# Designing an antibody Fv against a Streptomyces DUF6286 protein

The target is a DUF6286 domain-containing protein from Streptomyces.

Target sequence: MEAGAGAGAGAGVAVRAGIDRTSAGLVLRDRAMEVPGVRSARVEVGRRRVRARALAHFRDLDEVRADLDAALHEGIRQLGLARRPALSVRVRRSAKSKG

Starting Fv, with heavy and light chains each numbered sequentially: VH: QVQLVQSGAEVKKPGASVKVSCKASGYTFIYDVMHWVRQAPGQGLEWMGRILVKIGSTKYAPRLQDRVTMTRDTSTSTVYMELSSLRSEDTAVYYCARMRYKRLVGDYWGQGTTVTVSS VL: DVVMTQSPLSLPVTLGQPASISCKSSQSYDDDEGLEFLNWFQQRPGQSPRRLIYEISNRASGVPDRFSGSGSGTDFTLKISRVEAEDVGVYYCMQQLEWPYTFGQGTRLEIK

Structure prediction before any mutation:
């Protein structure tokens, strides 16, 4: 969604003027990929929430999730998204192989 | 401004318990991973464990896991470390520390709480 | 537990001269993922510790550029290019790769 006029409260609350939800998702995905142990990530920016799913290769998954929570919270602030989007983070071990 | 403020010094007898508090301010507490580190007089740093504030999940150093309990109270932005069955070798300064992974924000450490165990 | 061994344990240095502190881990980190988990901390007299270096070679916010870290495998080094009076204190390496997290014994840096 391209914002031409005033991103306001409500449905546009998670998106700054000049950046759409897909682009915000890609920026936040890049932020998630900086967290040690994250092998891959997908971030979806919706109207009321940001949903992140990550596959981790090593590290304690609960610590990876805590790092993702912090990183994505900060990324949302930096993008100028809504003041209070619900952030949901799910982390799983890589399912590709045993080992 | 980020601050971690710990409770005051304690003097305890062997066999007692101590509970040290660490109150956070100036940032979003719920996303924290809070570590506890202690330092006996003239000695180095020993990692004790950590708590994930959001879910309350803990991991403890194996040497201490039978005696240490870490908890949090999100309504007061406070974490606690309780060490039971105190011995003289537990005499130390106890620190809470917010150790972020990210290079964008520096670490924050509490001022330390001196616990003295003496008979 | 991963043992982190520092040398020297005591390091007297003349002001303005370089200093170098070694840290060896009992576990090898031969791939790039292992490199992200070695940290250096400084503890000035009477103060709480602070992180100087994360992920082997990255300076933490507010740390002067005279501090640098390097290393790979089991061998890691903290260098101070020109020691200043405020650098007096104890320096610790720390690994965060394997539970429990562990510190080196510390290196006490003093001015001659």
């Amino acid at each position: 969604m391209e914002a031409g006029a005033g991103a306001g409260a409500g449905a546009g609350v998670a998106v700054r003027a000049g950046i759409d939800r897909t682009s915000a998702g890609l920026v936040l995905r890049d932020r998630a990929m900086e967290v040690p142990g994250v092998r891959s990530a997908r971030v979806e920016v919706g109207r009321r929430r940001v949903r992140a799913r990550a596959l981790a290769h090593f590290r304690d998954l609960d610590e990876v999730r805590a790092d993702l929570d912090a990183a994505l919270h900060e990324g949302i602030r930096q993008l100028g998204l809504a003041r209070r989007p619900a952030l949901s983070v799910r982390v799983r071990r890589s399912a590709k192989s045993k080992g | 401004q980020v601050q971690l403020v710990q409770s005051g010094a304690e003097v305890k007898k062997p066999g007692a318990s101590v509970k040290v508090s660490c109150k956070a301010s100036g940032y979003t507490f719920i996303y924290d991973v809070m570590h506890w580190v202690r330092q006996a007089p003239g000695q180095g740093l020993e990692w004790m464990g950590r708590i994930l504030v959001k879910i309350g999940s803990t991991k403890y150093a194996p040497r201490l896991q039978d005696r240490v309990t870490m908890t949090r109270d999100t309504s007061t932005s406070t974490v606690y470390m309780e060490l039971s069955s105190l011995r003289s070798e537990d005499t130390a300064v106890y620190y809470c520390a917010r150790m972020r992974y990210k290079r964008l924000v520096g670490d924050y450490w509490g001022q330390g709480t001196t616990v003295t165990v003496s008979s | 537990d991963v043992v982190m061994t520092q040398s020297p344990l005591s390091l007297p240095v003349t002001l303005g001269q370089p200093a170098s502190i070694s840290c060896k881990s009992s576990q090898s980190y031969d791939d790039d993922e292992g490199l992200e988990f070695l940290n250096w901390f400084q503890q000035r007299p009477g103060q709480s510790p602070r992180r100087l270096i994360y992920e082997i070679s990255n300076r933490a916010s507010g740390v002067p550029d005279r501090f640098s870290g390097s290393g790979s495998g089991t061998d890691f080094t903290l260098k101070i290019s020109r020691v200043e009076a405020e650098d007096v204190g104890v320096y610790y390496c720390m690994q965060q790769l394997e539970w429990p997290y562990t510190f080196g014994q510390g290196t006490r840096l003093e001015i001659k």

All structures and outcomes here are computed predictions, plausible but untested by experiment.

## Heavy CDR-H2 and CDR-H3

Does heavy S57D/K102R improve binding to the target?

Result: No, predicted binding worsens, so the starting design remains the reference, the best design so far. Heavy S57 grazes target D62, and heavy K102 forms a salt bridge with target E34. An aspartate near D62 may be repelled, but this candidate has no reliable pose to show which replacement hurts.

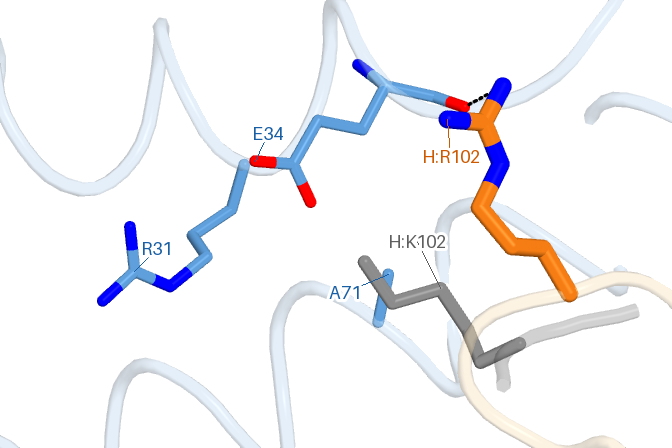
Heavy K102R near target R31, E34 and A71, with the old side chain gray, the new one orange and target residues blue. Only one of the repeated predictions is pictured each time, with dashes for its possible hydrogen bonds; the text goes by what most predictions agree on, which may be fewer bonds.

Does heavy R50M/Y101L weaken or strengthen binding?

Result: It is predicted to weaken it. In the reference, heavy R50 pairs with target D60 and E63, while heavy Y101 rests against target E34, V35, P36 and D67. The new pose is uncertain, but methionine cannot form those salt bridges, a plausible cost.

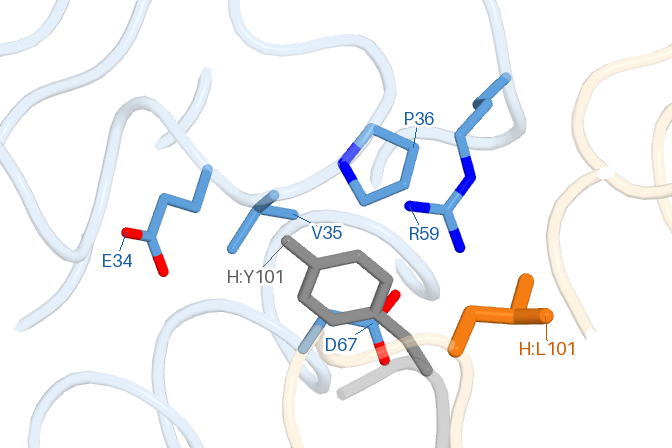
Heavy Y101L, overlaid on the earlier pose, near target E34, V35, P36 and D67.

## The light chain loops and their heavy chain partners

Where does light D31S/L35R land relative to the reference?

Result: Above it in the predictions, and it becomes the reference. Neither original residue holds a steady contact, but light R35 now lies against target P36. Heavy L104 also reaches target D67, while light E33 loses its hydrogen bond to target H57. The added packing may help, though light S31 could contribute without touching the target.

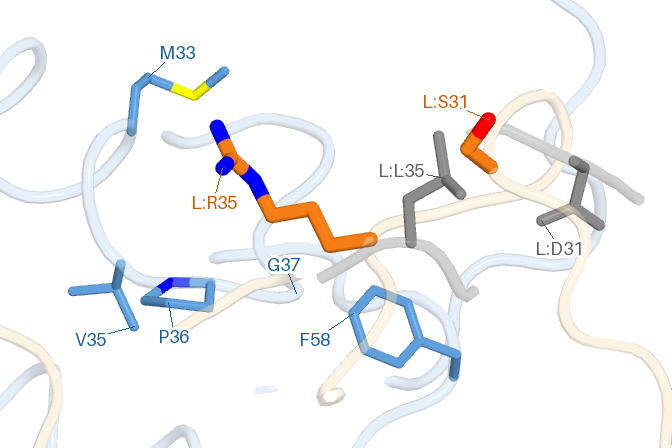
Light D31S/L35R near target M33, P36 and F58, with the old binder overlaid on the new pose.

How would binding shift with heavy S57T and light E33Y?

Result: It would probably not shift, according to the model, and the reference stands. Heavy T57, like serine, only brushes target D62. Light E33 has marginal contacts, whereas Y33 hydrogen-bonds to target R39 and H57 and packs against H57 and F58. Extra contacts need not make a better design.

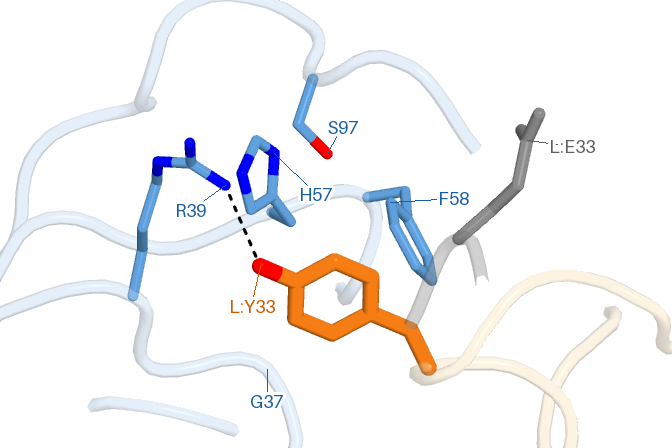
Light E33Y near target R39, H57 and F58, with the old binder overlaid on the new pose.

Does heavy Y31H/Y101F with light D32T/R35S improve binding?

Result: No, computed binding is worse. In the reference, heavy Y31 covers target D69, A70 and H73, heavy Y101 and light R35 meet target P36, and light D32 has no stable partner. Smaller side chains may sacrifice packing, but the candidate cannot be placed reliably.

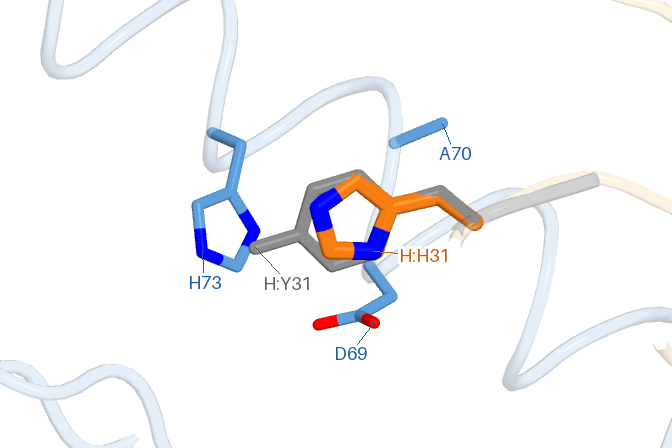
Heavy Y31H beside target D69, A70 and H73.

Does light D30I/Q96M weaken or strengthen binding?

Result: It strengthens predicted binding, and both replacements are kept. Neither position touches the target steadily before or after, and heavy R100 loses a salt bridge to target D67. The contacts do not explain this gain.

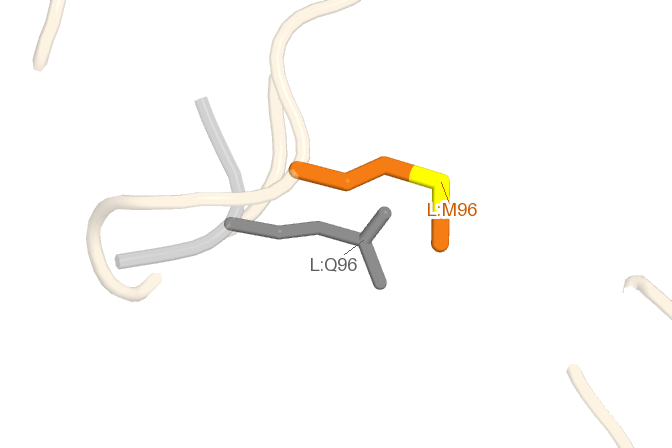
Light Q96M, with no target residue close enough to draw.

## CDR-H3 and the target's helices

Where does heavy V105F land relative to the reference?

Result: Above it in the model, making it the new reference. Valine has no lasting contact, but phenylalanine reaches target A70, A71 and E74. Small alanines probably leave a nonpolar surface that suits a ring. Heavy L104 gives up those alanines, while heavy R100 and K102 regain salt bridges to target D67 and E34, respectively. This replacement comes alone, so the credit is its own.

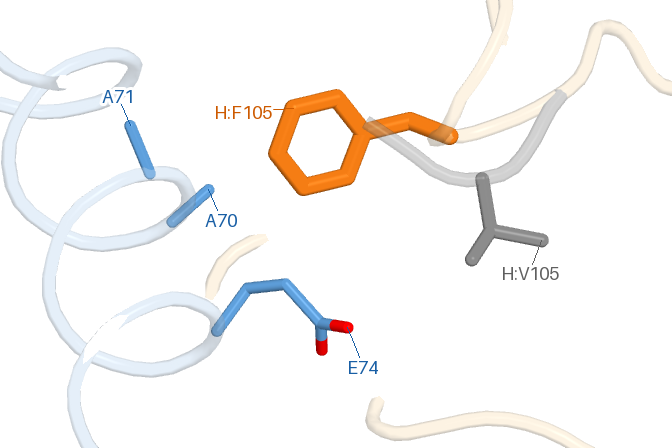
Heavy V105F beside target A70, A71 and E74.

How would binding shift with heavy F105I and light L97I?

Result: It is expected to weaken. Heavy I105 loses the ring's contacts with target A70, A71 and E74, and light I97 loses leucine's contact with target F58. The pose moves, and the salt bridges from heavy R100 and K102 break. Isoleucine may lack the reach or shape for either site.

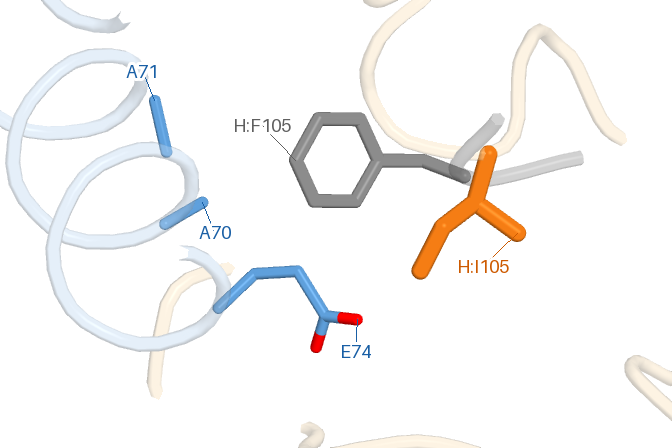
Heavy F105I beside target A70, A71 and E74.

Does heavy K102L with light N58R improve binding?

Result: Yes, modelled binding improves, and both carry forward. The salt bridge from heavy K102 to target E34 disappears, and neither new residue makes a steady contact. In the shifted pose, light E33 meets target H57 and light F37 meets target R59, while other packing is lost. The cause is unclear, but that salt bridge appears dispensable.

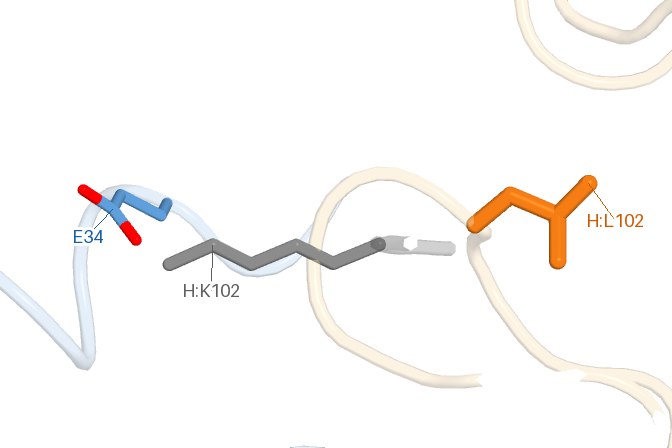
Heavy K102L near target E34.

Does heavy Y31R/L104K weaken or strengthen binding?

Result: Neither; predicted binding holds about steady, and the reference stays. Heavy R31 gains a salt bridge to target D69 but loses target A70, and heavy K54 loses its own bridge to D69 as the pose shifts. Heavy K104 trades packing against target E34 and V35 for a bridge to E34, close to the positive target R31. Gains and costs seem to cancel.

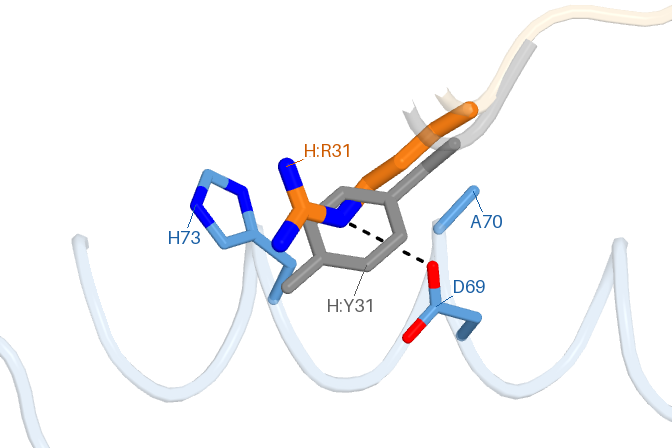
Heavy Y31R beside target D69, A70 and H73.

## Around the target's acidic stretch

Where does heavy T28S/R100W land relative to the reference?

Result: Below it, by prediction. Heavy R100 forms a salt bridge with target D67 and a hydrogen bond to the backbone of target A66. Tryptophan offers only packing against target D67 and A70, probably a poor exchange on an acidic surface. Heavy S28 also loses a faint contact with target H73.

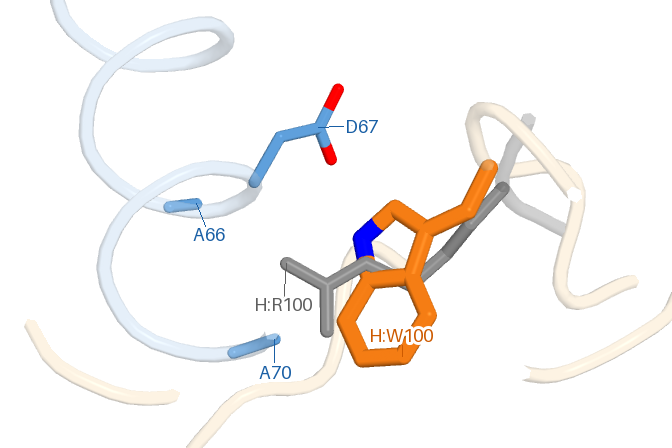
Heavy R100W beside target A66, D67 and A70.

How would binding shift with heavy T28S/R50E/K59R/F105Y?

Result: It is predicted to weaken greatly, and no dependable pose emerges. In the reference, heavy R50 pairs with target D60 and E63, heavy K59 also pairs with D60, and heavy F105 covers target A70 and A71. Repulsion between heavy E50 and those acids is a likely cause, though the other replacements may share the blame.

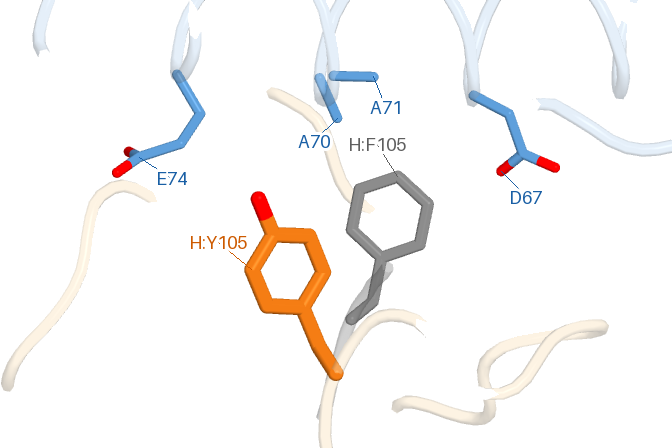
Heavy F105Y, overlaid on the earlier pose, near target D67, A70, A71 and E74.

Does heavy R100T with light I30L improve binding?

Result: No, computed binding declines. Heavy T100 scarcely reaches target D67 and loses arginine's bonds to target A66 and D67. Light position 30 has no steady contact either way, so the missing arginine is the likelier explanation.

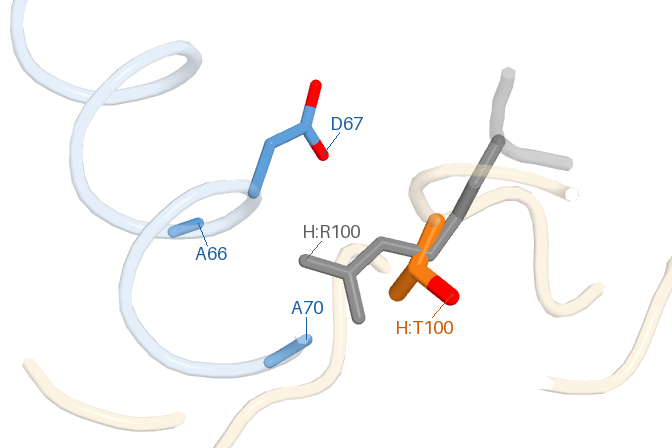
Heavy R100T beside target A66, D67 and A70.

Does heavy R100T with light E33D weaken or strengthen binding?

Result: It weakens modelled binding. The same arginine bonds vanish, and the pose shifts. Light D33 still touches target H57 but lacks glutamate's hydrogen bond to it and packing against target F58, perhaps because it is shorter.

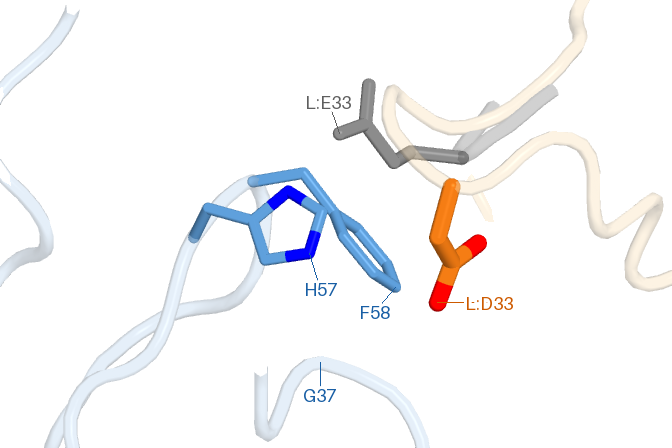
Light E33D near target G37, H57 and F58.

## CDR-H1 and the surrounding loops

Where does heavy Y31Q/R100W/L104G with light F37Y land relative to the reference?

Result: Far below it in the predictions. Heavy Q31 keeps target D69 but loses A70 and H73, heavy W100 forfeits arginine's bonds, and heavy G104 leaves target E34 and V35. Light Y37 keeps target P36 and F58 but loses R59. Together these losses probably outweigh the packing gained elsewhere in the altered pose.

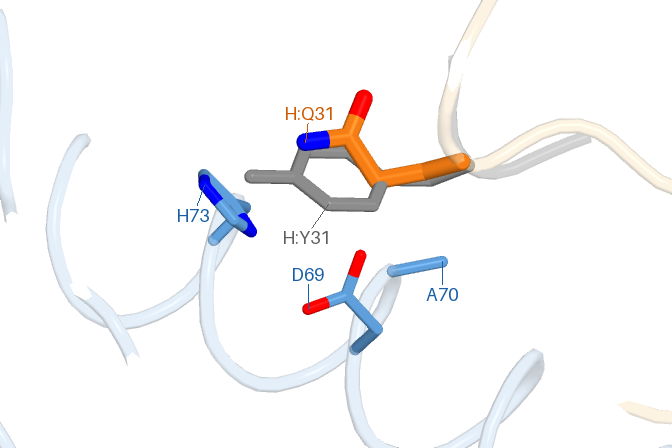
Heavy Y31Q beside target D69, A70 and H73.

How would binding shift with heavy I55T/Y101R?

Result: The model expects it to weaken. Heavy T55 loses isoleucine's contact with target D62. Heavy R101 retains target P36 and forms a salt bridge with target E63, but also presses against the positive target R59. Repulsion, lost packing or both may outweigh the new bridge.

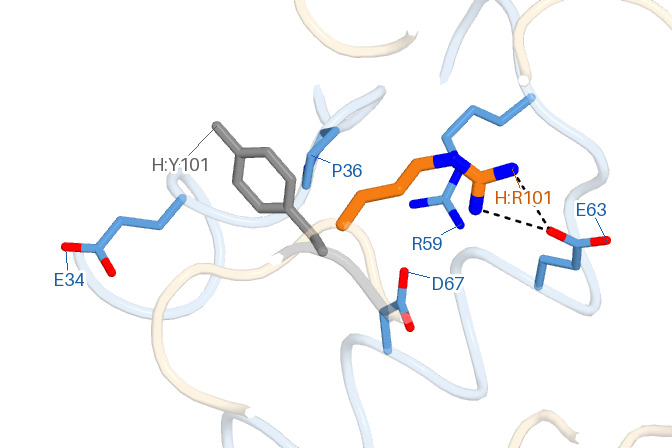
Heavy Y101R near target P36, R59 and E63.

Does heavy Y31L/V33I/L52I with light D32P improve binding?

Result: Yes, predicted binding improves, and this candidate becomes the reference. Heavy L31 preserves contact with target D69, A70 and H73, as heavy I52 does with target D62 and E63. At positions previously without steady partners, heavy I33 meets target E63 and A66, and light P32 meets target H57 and F58. Light R35 gains a hydrogen bond to the backbone of target E34. Broader packing plausibly helps, though no replacement is tested alone.

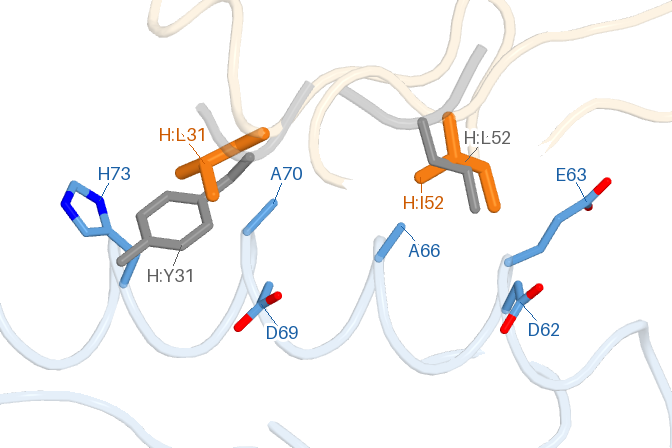
Heavy Y31L/L52I near target D62, E63, D69, A70 and H73.

## The whole interface

The best design carries heavy Y31L/V33I/L52I/K102L/V105F and light D30I/D31S/D32P/L35R/N58R/Q96M. It is predicted to bind far better than the start, with a confidently modelled interface.

Final sequence: VH: QVQLVQSGAEVKKPGASVKVSCKASGYTFILDIMHWVRQAPGQGLEWMGRIIVKIGSTKYAPRLQDRVTMTRDTSTSTVYMELSSLRSEDTAVYYCARMRYLRLFGDYWGQGTTVTVSS VL: DVVMTQSPLSLPVTLGQPASISCKSSQSYISPEGREFLNWFQQRPGQSPRRLIYEISRRASGVPDRFSGSGSGTDFTLKISRVEAEDVGVYYCMQMLEWPYTFGQGTRLEIK

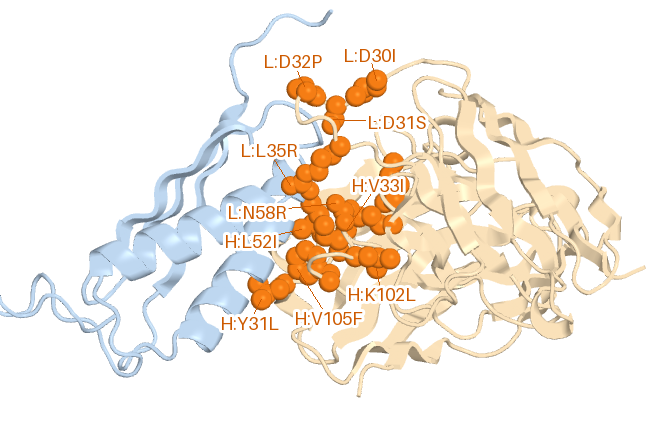
The final complex, with the target pale blue, the binder pale orange and side chains that differ from the start as orange spheres.

The predictions favor long, positive side chains facing the target's acids: heavy R50 at D60 and E63, heavy K59 at D60, heavy R100 at D67 and heavy K54 at D69. Around these they favor nonpolar packing, most clearly the heavy F105 ring over target A70 and A71, alongside aliphatic residues at heavy 31, 33, 52, 55 and 104.

On the target's loops, the favored design surrounds P36 with heavy Y101 and light R35 and F37, and covers H57 and F58 with light S31, P32, E33, F37 and L97. Light E33, R35 and Y101 supply hydrogen bonds.

The predictions argue against removing the charge at heavy 50 or 100, trading the heavy 105 ring for isoleucine, or placing a positive charge beside target R59, although each warning rests on combined replacements. They also give little reason to add a salt bridge at the expense of existing packing.